Side-chain swaps in a minibinder against a ferredoxin oxidoreductase subunit

The target is subunit delta of a bacterial 2-oxoglutarate ferredoxin oxidoreductase, or possibly one domain of it: MKAEIFLKSERCKGCGICVAFCPKKVLAIDALGRCSIVNPDECIACGQCELRCPDYAIFVDKKKVAK

The starting minibinder is: SPEMKRRFRESFERLGETVREILREIAAEGGDEEEALRQMEKFFEVHLTAREFLGVSREDIRRMANDMLDFLKELGFSDEVIEKLKRKHREILN

Every structure and every effect on binding described here is a computer prediction, not a measurement.

What does Ile22Gln, in the binder's first helix, do to the starting design?

Result: The mutant ranks about the same, so the starting design remains the template, the best design so far. Ile22 rests against the target's Tyr56, while the polar glutamine finds no lasting partner. The binder's Gln39 also stops leaning on that tyrosine. These contacts appear to be dispensable here.

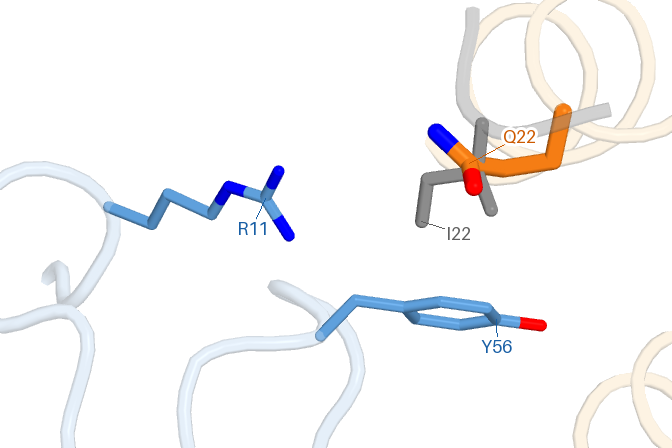
Ile22Gln near the target's Arg11 and Tyr56, with the old side chain gray, the new one orange and target residues blue. The close-ups each come from a single predicted structure, whose polar contacts are dashed; some don't hold up in repeat predictions, and the text doesn't count them.

How does Ile22Met fare, with a flexible hydrophobic chain at the same position?

Result: The calculation has no real preference, and Ile22 stays. Methionine keeps the contact with the target's Tyr56, although the backbone of binder Phe43 loses its hydrogen bond to that residue. Position 22 seems tolerant of quite different side chains.

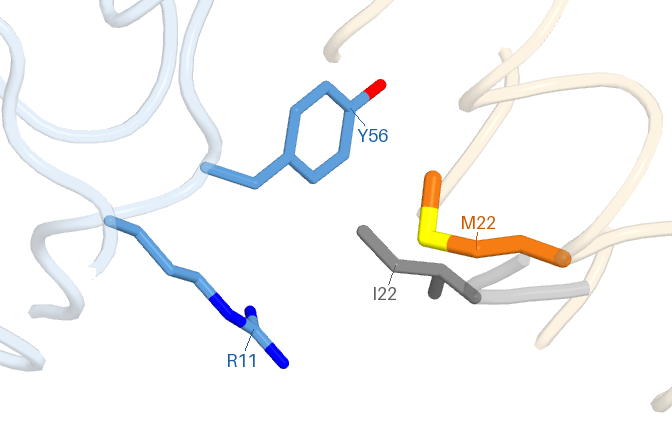
Ile22Met beside the target's Arg11 and Tyr56.

What follows from Thr49Trp, which puts a large aromatic group on the second helix?

Result: The mutant ranks better and becomes the template. Threonine touches the target's Ile17 and hydrogen-bonds to its Arg52. Tryptophan gives up that bond but lies against Ile17, Phe21 and Arg52, and covering more of this largely hydrophobic patch probably explains the gain. Elsewhere, binder Lys42 gains a salt bridge to target Glu50, and binder Gln39 stops leaning on target Tyr56.

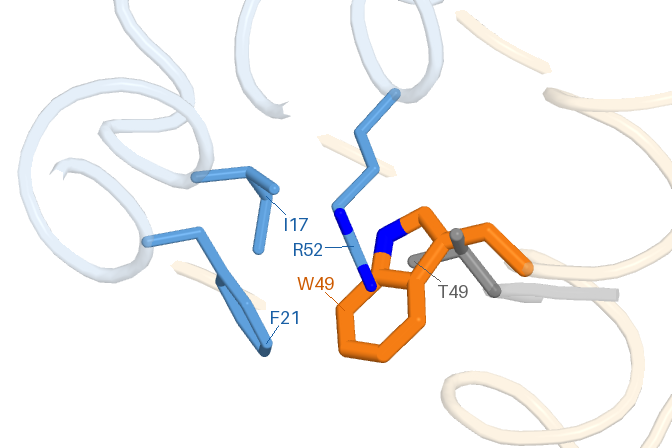
Thr49Trp with the target's Ile17, Phe21 and Arg52.

What is the effect of Ser11Arg in the first helix?

Result: The calculation strongly disfavors it, and the swap is dropped. The binder's Ser11 sits against the target's Pro54 and hydrogen-bonds to Asp55. With arginine, the binder can no longer be placed reliably. A positive charge might seem suited to an aspartate, but the long side chain may not fit where serine does.

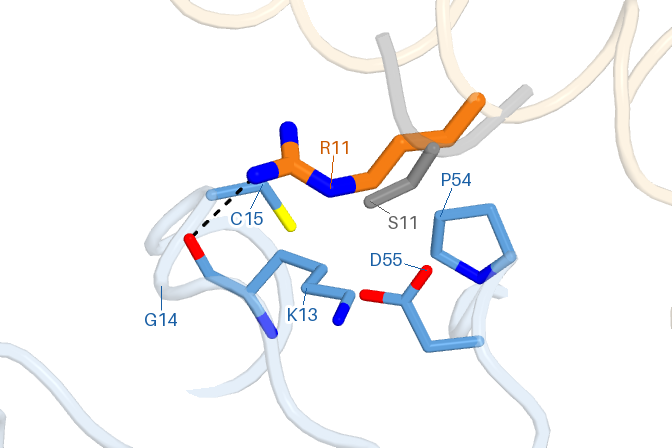
Ser11Arg among the target's Lys13, Gly14, Cys15, Pro54 and Asp55.

Does Gln39Ile, in the second helix, change the ranking?

Result: It is essentially unchanged, so Gln39 stays. Both residues hydrogen-bond to the target's Tyr56 through their backbone, which needs no particular side chain. Isoleucine also nestles against that tyrosine, and binder Arg38 gains a salt bridge to target Asp61, but these additions bring no clear benefit.

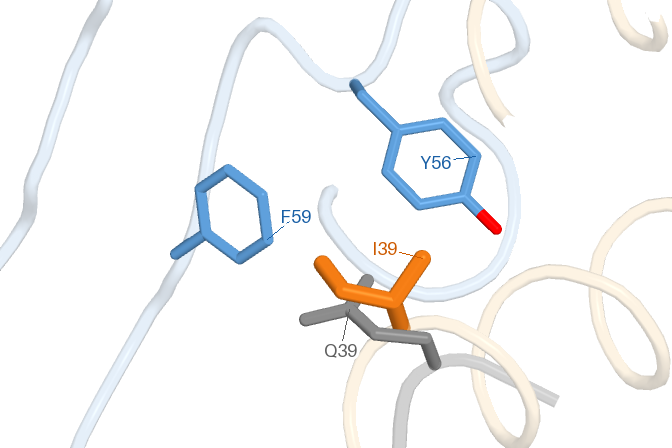
Gln39Ile near the target's Tyr56 and Phe59.

How does Phe12Leu, a smaller hydrophobic residue in the first helix, compare with the template?

Result: It ranks worse and is set aside. Either residue only grazes the target's Pro54, so the contacts do not explain the loss. The ring may help support the binder's own fold.

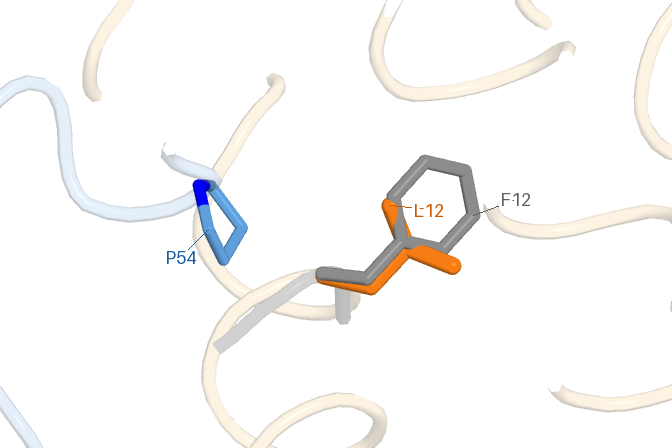
Phe12Leu near the target's Pro54.

What about Phe8Met, one helical turn earlier?

Result: This mutant ranks far worse, and Phe8 is retained. In the starting design, the ring lies against the target's Cys15, Ile17 and Pro54. Methionine leaves the binder's position uncertain, suggesting that this surface needs the breadth and rigidity of the ring as well as its hydrophobicity.

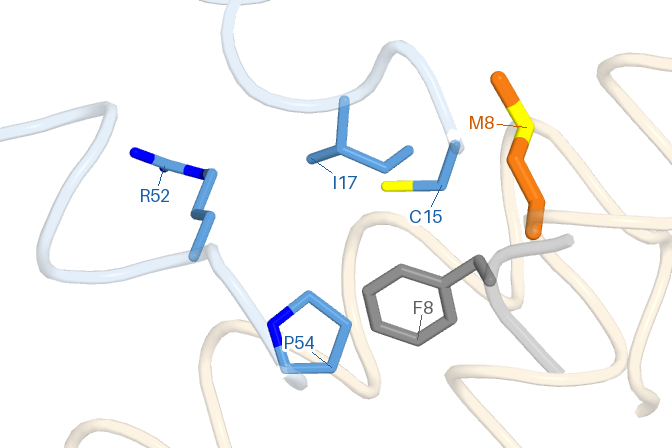
Phe8Met with the target's Cys15, Ile17, Arg52 and Pro54.

What happens when Arg14Lys + Gln39Thr + Phe43Tyr + Glu45Tyr are made together?

Result: The combination is strongly favored by the calculation, and all four swaps enter the template. Lys14 brushes the target's Lys13, where arginine had no stable contact. Thr39 and Tyr43 keep their backbone hydrogen bonds to the target's Tyr56, and Thr39 now also presses against it. Tyr45 meets the target's Leu51 as glutamate did, and an aromatic ring plausibly suits leucine better than a charged group does. The modest contact changes do not fully explain the gain, and no single swap can take the credit.

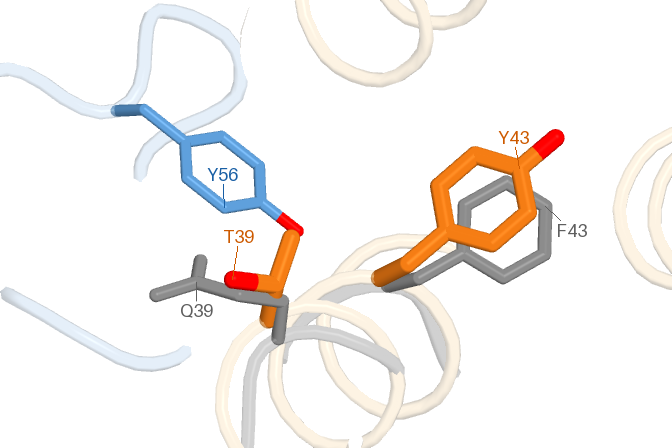
Gln39Thr + Phe43Tyr around the target's Tyr56.

In this template, what does Trp49Thr do?

Result: The reversal ranks worse, so tryptophan stays. Threonine keeps contact with the target's Ile17 and recovers the hydrogen bond to Arg52 but loses Phe21. Binder Glu41 and Lys42 pick up contacts with target Leu51, apparently too little to replace the broad ring.

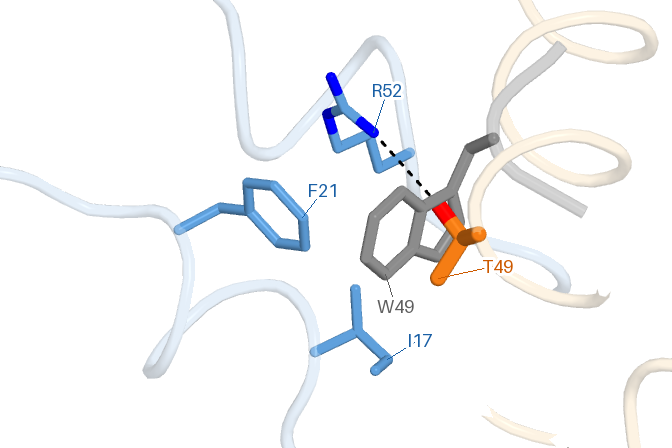
Trp49Thr with the target's Ile17, Phe21 and Arg52.

How does the calculation treat Lys42Gln, which removes a charge from the second helix?

Result: It favors the swap, which is carried forward. Lysine lies against the target's Glu50 and Tyr56 and forms a salt bridge with Glu50. Glutamine keeps both neighbors and hydrogen-bonds to the target backbone at Glu50 and Cys53. Meanwhile, binder Arg38 gains salt bridges to target Glu50 and Asp61 and a hydrogen bond to the backbone of Val60. A neutral amide may fit this spot better while freeing Glu50 for the arginine.

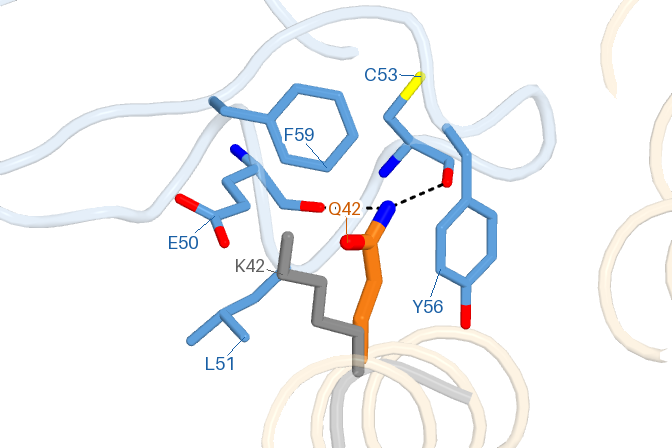
Lys42Gln among the target's Glu50, Leu51, Cys53, Tyr56 and Phe59.

Where does Met4Leu + Ser11Tyr + Arg38Lys + Gln42Asn rank?

Result: It ranks far worse, and the template stands. No dependable arrangement of the complex emerges. The swaps disturb the binder's Met4 against target Ile17, Ser11 at target Pro54 and Asp55, and the polar links made by the binder's Arg38 and Gln42. Crowding at position 11 would agree with Ser11Arg, but this mutant cannot isolate the cause.

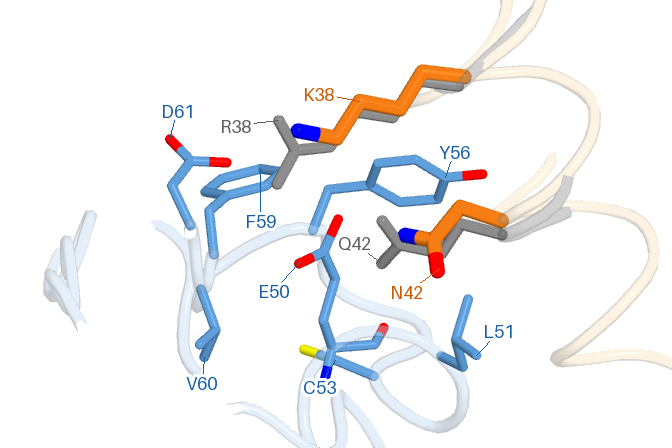
Arg38Lys + Gln42Asn, laid onto the template's pose, near the target's Glu50, Cys53, Tyr56, Val60 and Asp61.

What comes of Arg7Gln + Val19Leu + Ile22Thr + Arg38Phe?

Result: The calculation heavily disfavors this set, and none of it is kept. In the template, Arg7 touches the target's Cys15, Val19 its Tyr56, and Ile22 its Arg11 and Tyr56. The mutant has no trustworthy placement. Phenylalanine cannot form the salt bridges of binder Arg38, which makes it a suspect, though the other swaps may contribute.

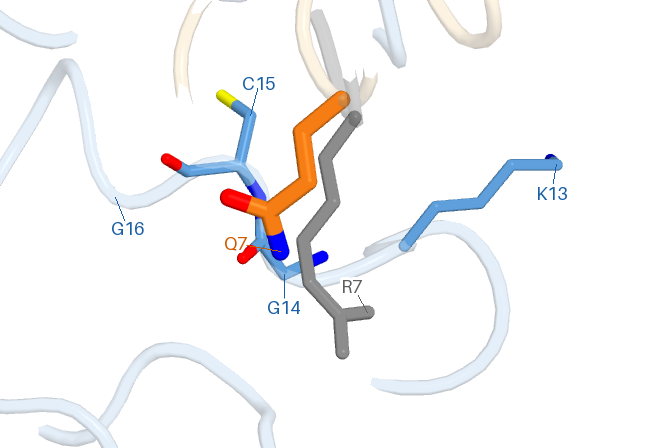
Arg7Gln, laid onto the template's pose, beside the target's Lys13, Gly14, Cys15 and Gly16.

How does Arg7Tyr + Phe8Leu + Trp49Phe + Phe53Leu compare?

Result: The ranking is much worse, so the template is unchanged. The calculation cannot settle where this mutant sits. In the template, Arg7 touches the target's Cys15, Phe8 its Cys15 and Pro54, Trp49 its Ile17, Phe21 and Arg52, and Phe53 its Ile17. Shrinking the three aromatic residues may leave this surface poorly covered, in line with the single swaps at 8 and 49, but the blame cannot be divided.

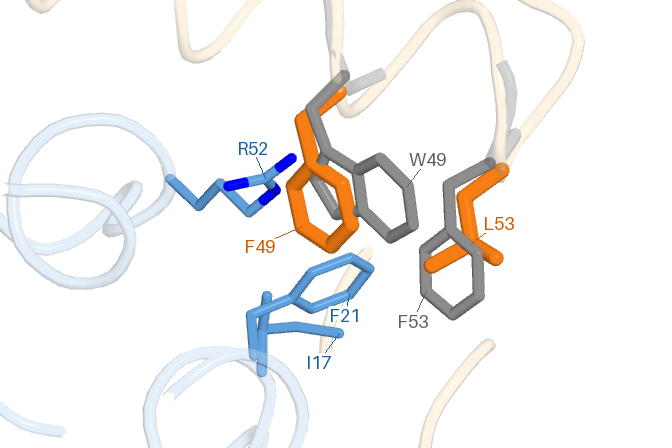
Trp49Phe + Phe53Leu, laid onto the template's pose, with the target's Ile17, Phe21 and Arg52.

What does Gln42Asn do on its own?

Result: It ranks better and joins the template. Asparagine, shorter by one carbon, still lies against the target's Glu50 and Tyr56. It trades glutamine's hydrogen bonds to the target backbone for one to Glu50, and the compact amide may fit with less strain. The earlier mutant containing this swap therefore probably suffered from its other swaps, alone or in combination with it.

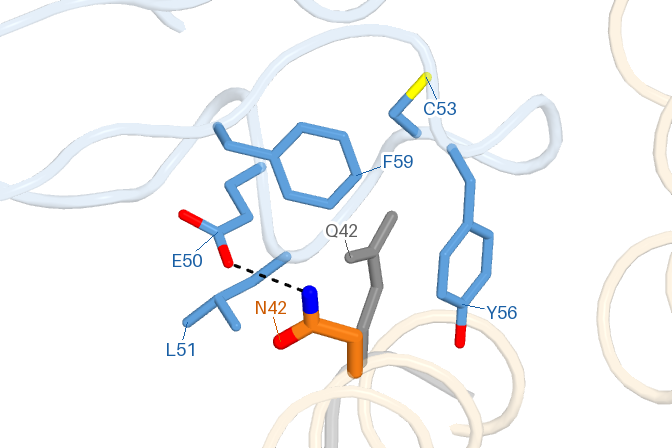
Gln42Asn among the target's Glu50, Leu51, Cys53, Tyr56 and Phe59.

What is the outcome of Val19Asn, which places an amide on the first helix?

Result: It is strongly disfavored, and valine stays. Asparagine keeps valine's contact with the target's Tyr56 and even adds a hydrogen bond to it. However, binder Thr39 loses both its hydrogen bond and its packing with Tyr56, and binder Ile22 parts from target Arg11. The new polar group seems to upset the arrangement around the tyrosine.

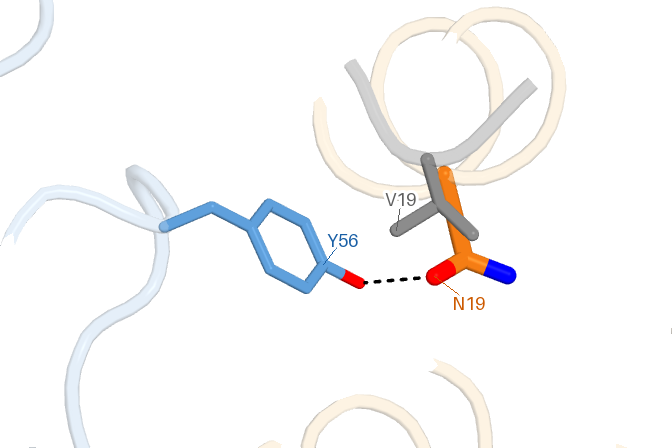
Val19Asn beside the target's Tyr56.

Does Thr39Ile, which replaces a hydroxyl with hydrocarbon, make a difference?

Result: The two designs rank about level, and Thr39 is kept. Isoleucine preserves the backbone hydrogen bond and the packing with the target's Tyr56, and also reaches Phe59. As with Gln39Ile, extra hydrophobic contact here earns nothing evident.

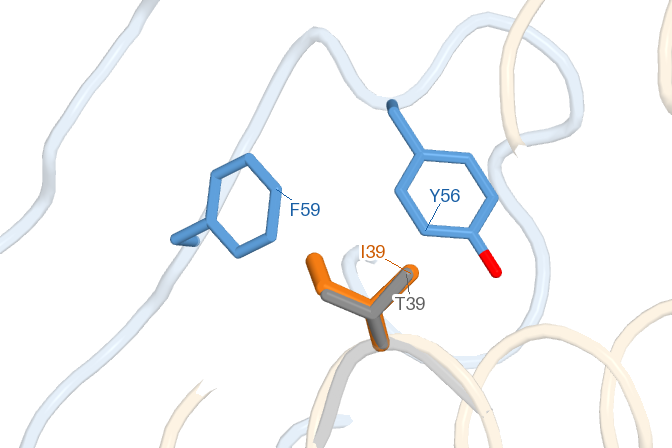
Thr39Ile with the target's Tyr56 and Phe59.

With Asn42 now in the template, how does Trp49Thr fare?

Result: The mutant ranks far worse, and Trp49 remains. Threonine again touches the target's Ile17 and hydrogen-bonds to Arg52 while losing Phe21. Binder Arg7 gains contact with target Gly14, and binder Glu41 and Asn42 with target Leu51. But the binder's Leu15, Ile22 and Arg38 lose their links to the target's Tyr56, Arg11 and Val60, respectively. The tryptophan may thus help hold the whole binder in position.

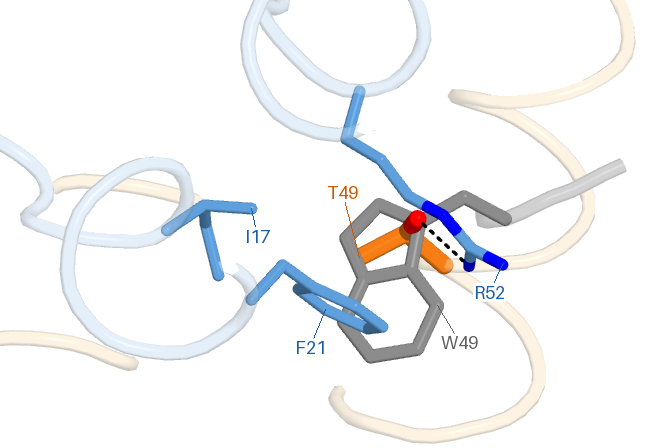
Trp49Thr in the Asn42 template, with the target's Ile17, Phe21 and Arg52.

The best design overall carries Arg14Lys + Gln39Thr + Lys42Asn + Phe43Tyr + Glu45Tyr + Thr49Trp. It ranks far better than the start, and its interface is predicted with confidence. Its sequence is: SPEMKRRFRESFEKLGETVREILREIAAEGGDEEEALRTMENYFYVHLWAREFLGVSREDIRRMANDMLDFLKELGFSDEVIEKLKRKHREILN

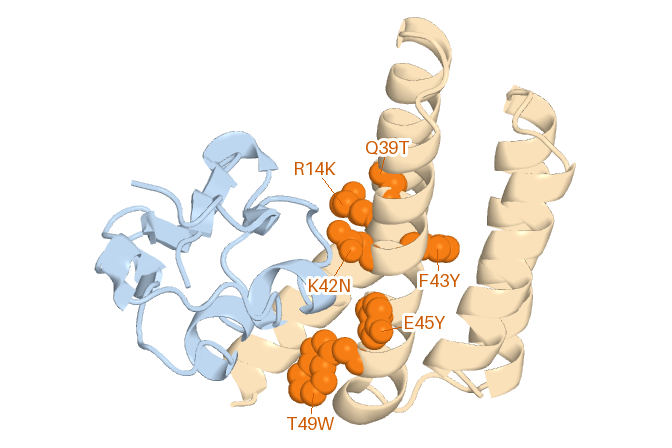
The final complex, with the target pale blue, the binder pale orange and the side chains that differ from the start as orange spheres.

The predictions favor large aromatic side chains over the target's hydrophobic surface: tryptophan at binder position 49 against Ile17, Phe21 and Arg52, and phenylalanine at 8 against Cys15 and Pro54. They also prefer phenylalanine to leucine at binder position 12. Near the target's Glu50, they favor a short neutral amide at 42, with Arg38 available to bridge Glu50 and Asp61, although that arginine is never tested alone.

Around the target's Tyr56, the favored design has hydrophobic valine at 19 and backbone hydrogen bonds from 39 and 43, with some freedom of side chain at 22 and 39. Small, polar Ser11 on the binder suits the target's Pro54 and Asp55. The binder's Lys14, Thr39, Tyr43 and Tyr45 are supported only as a group. The calculations argue against bulk at binder position 11, an amide at 19, and giving up the rings at 8 or 49, even in exchange for a hydrogen bond.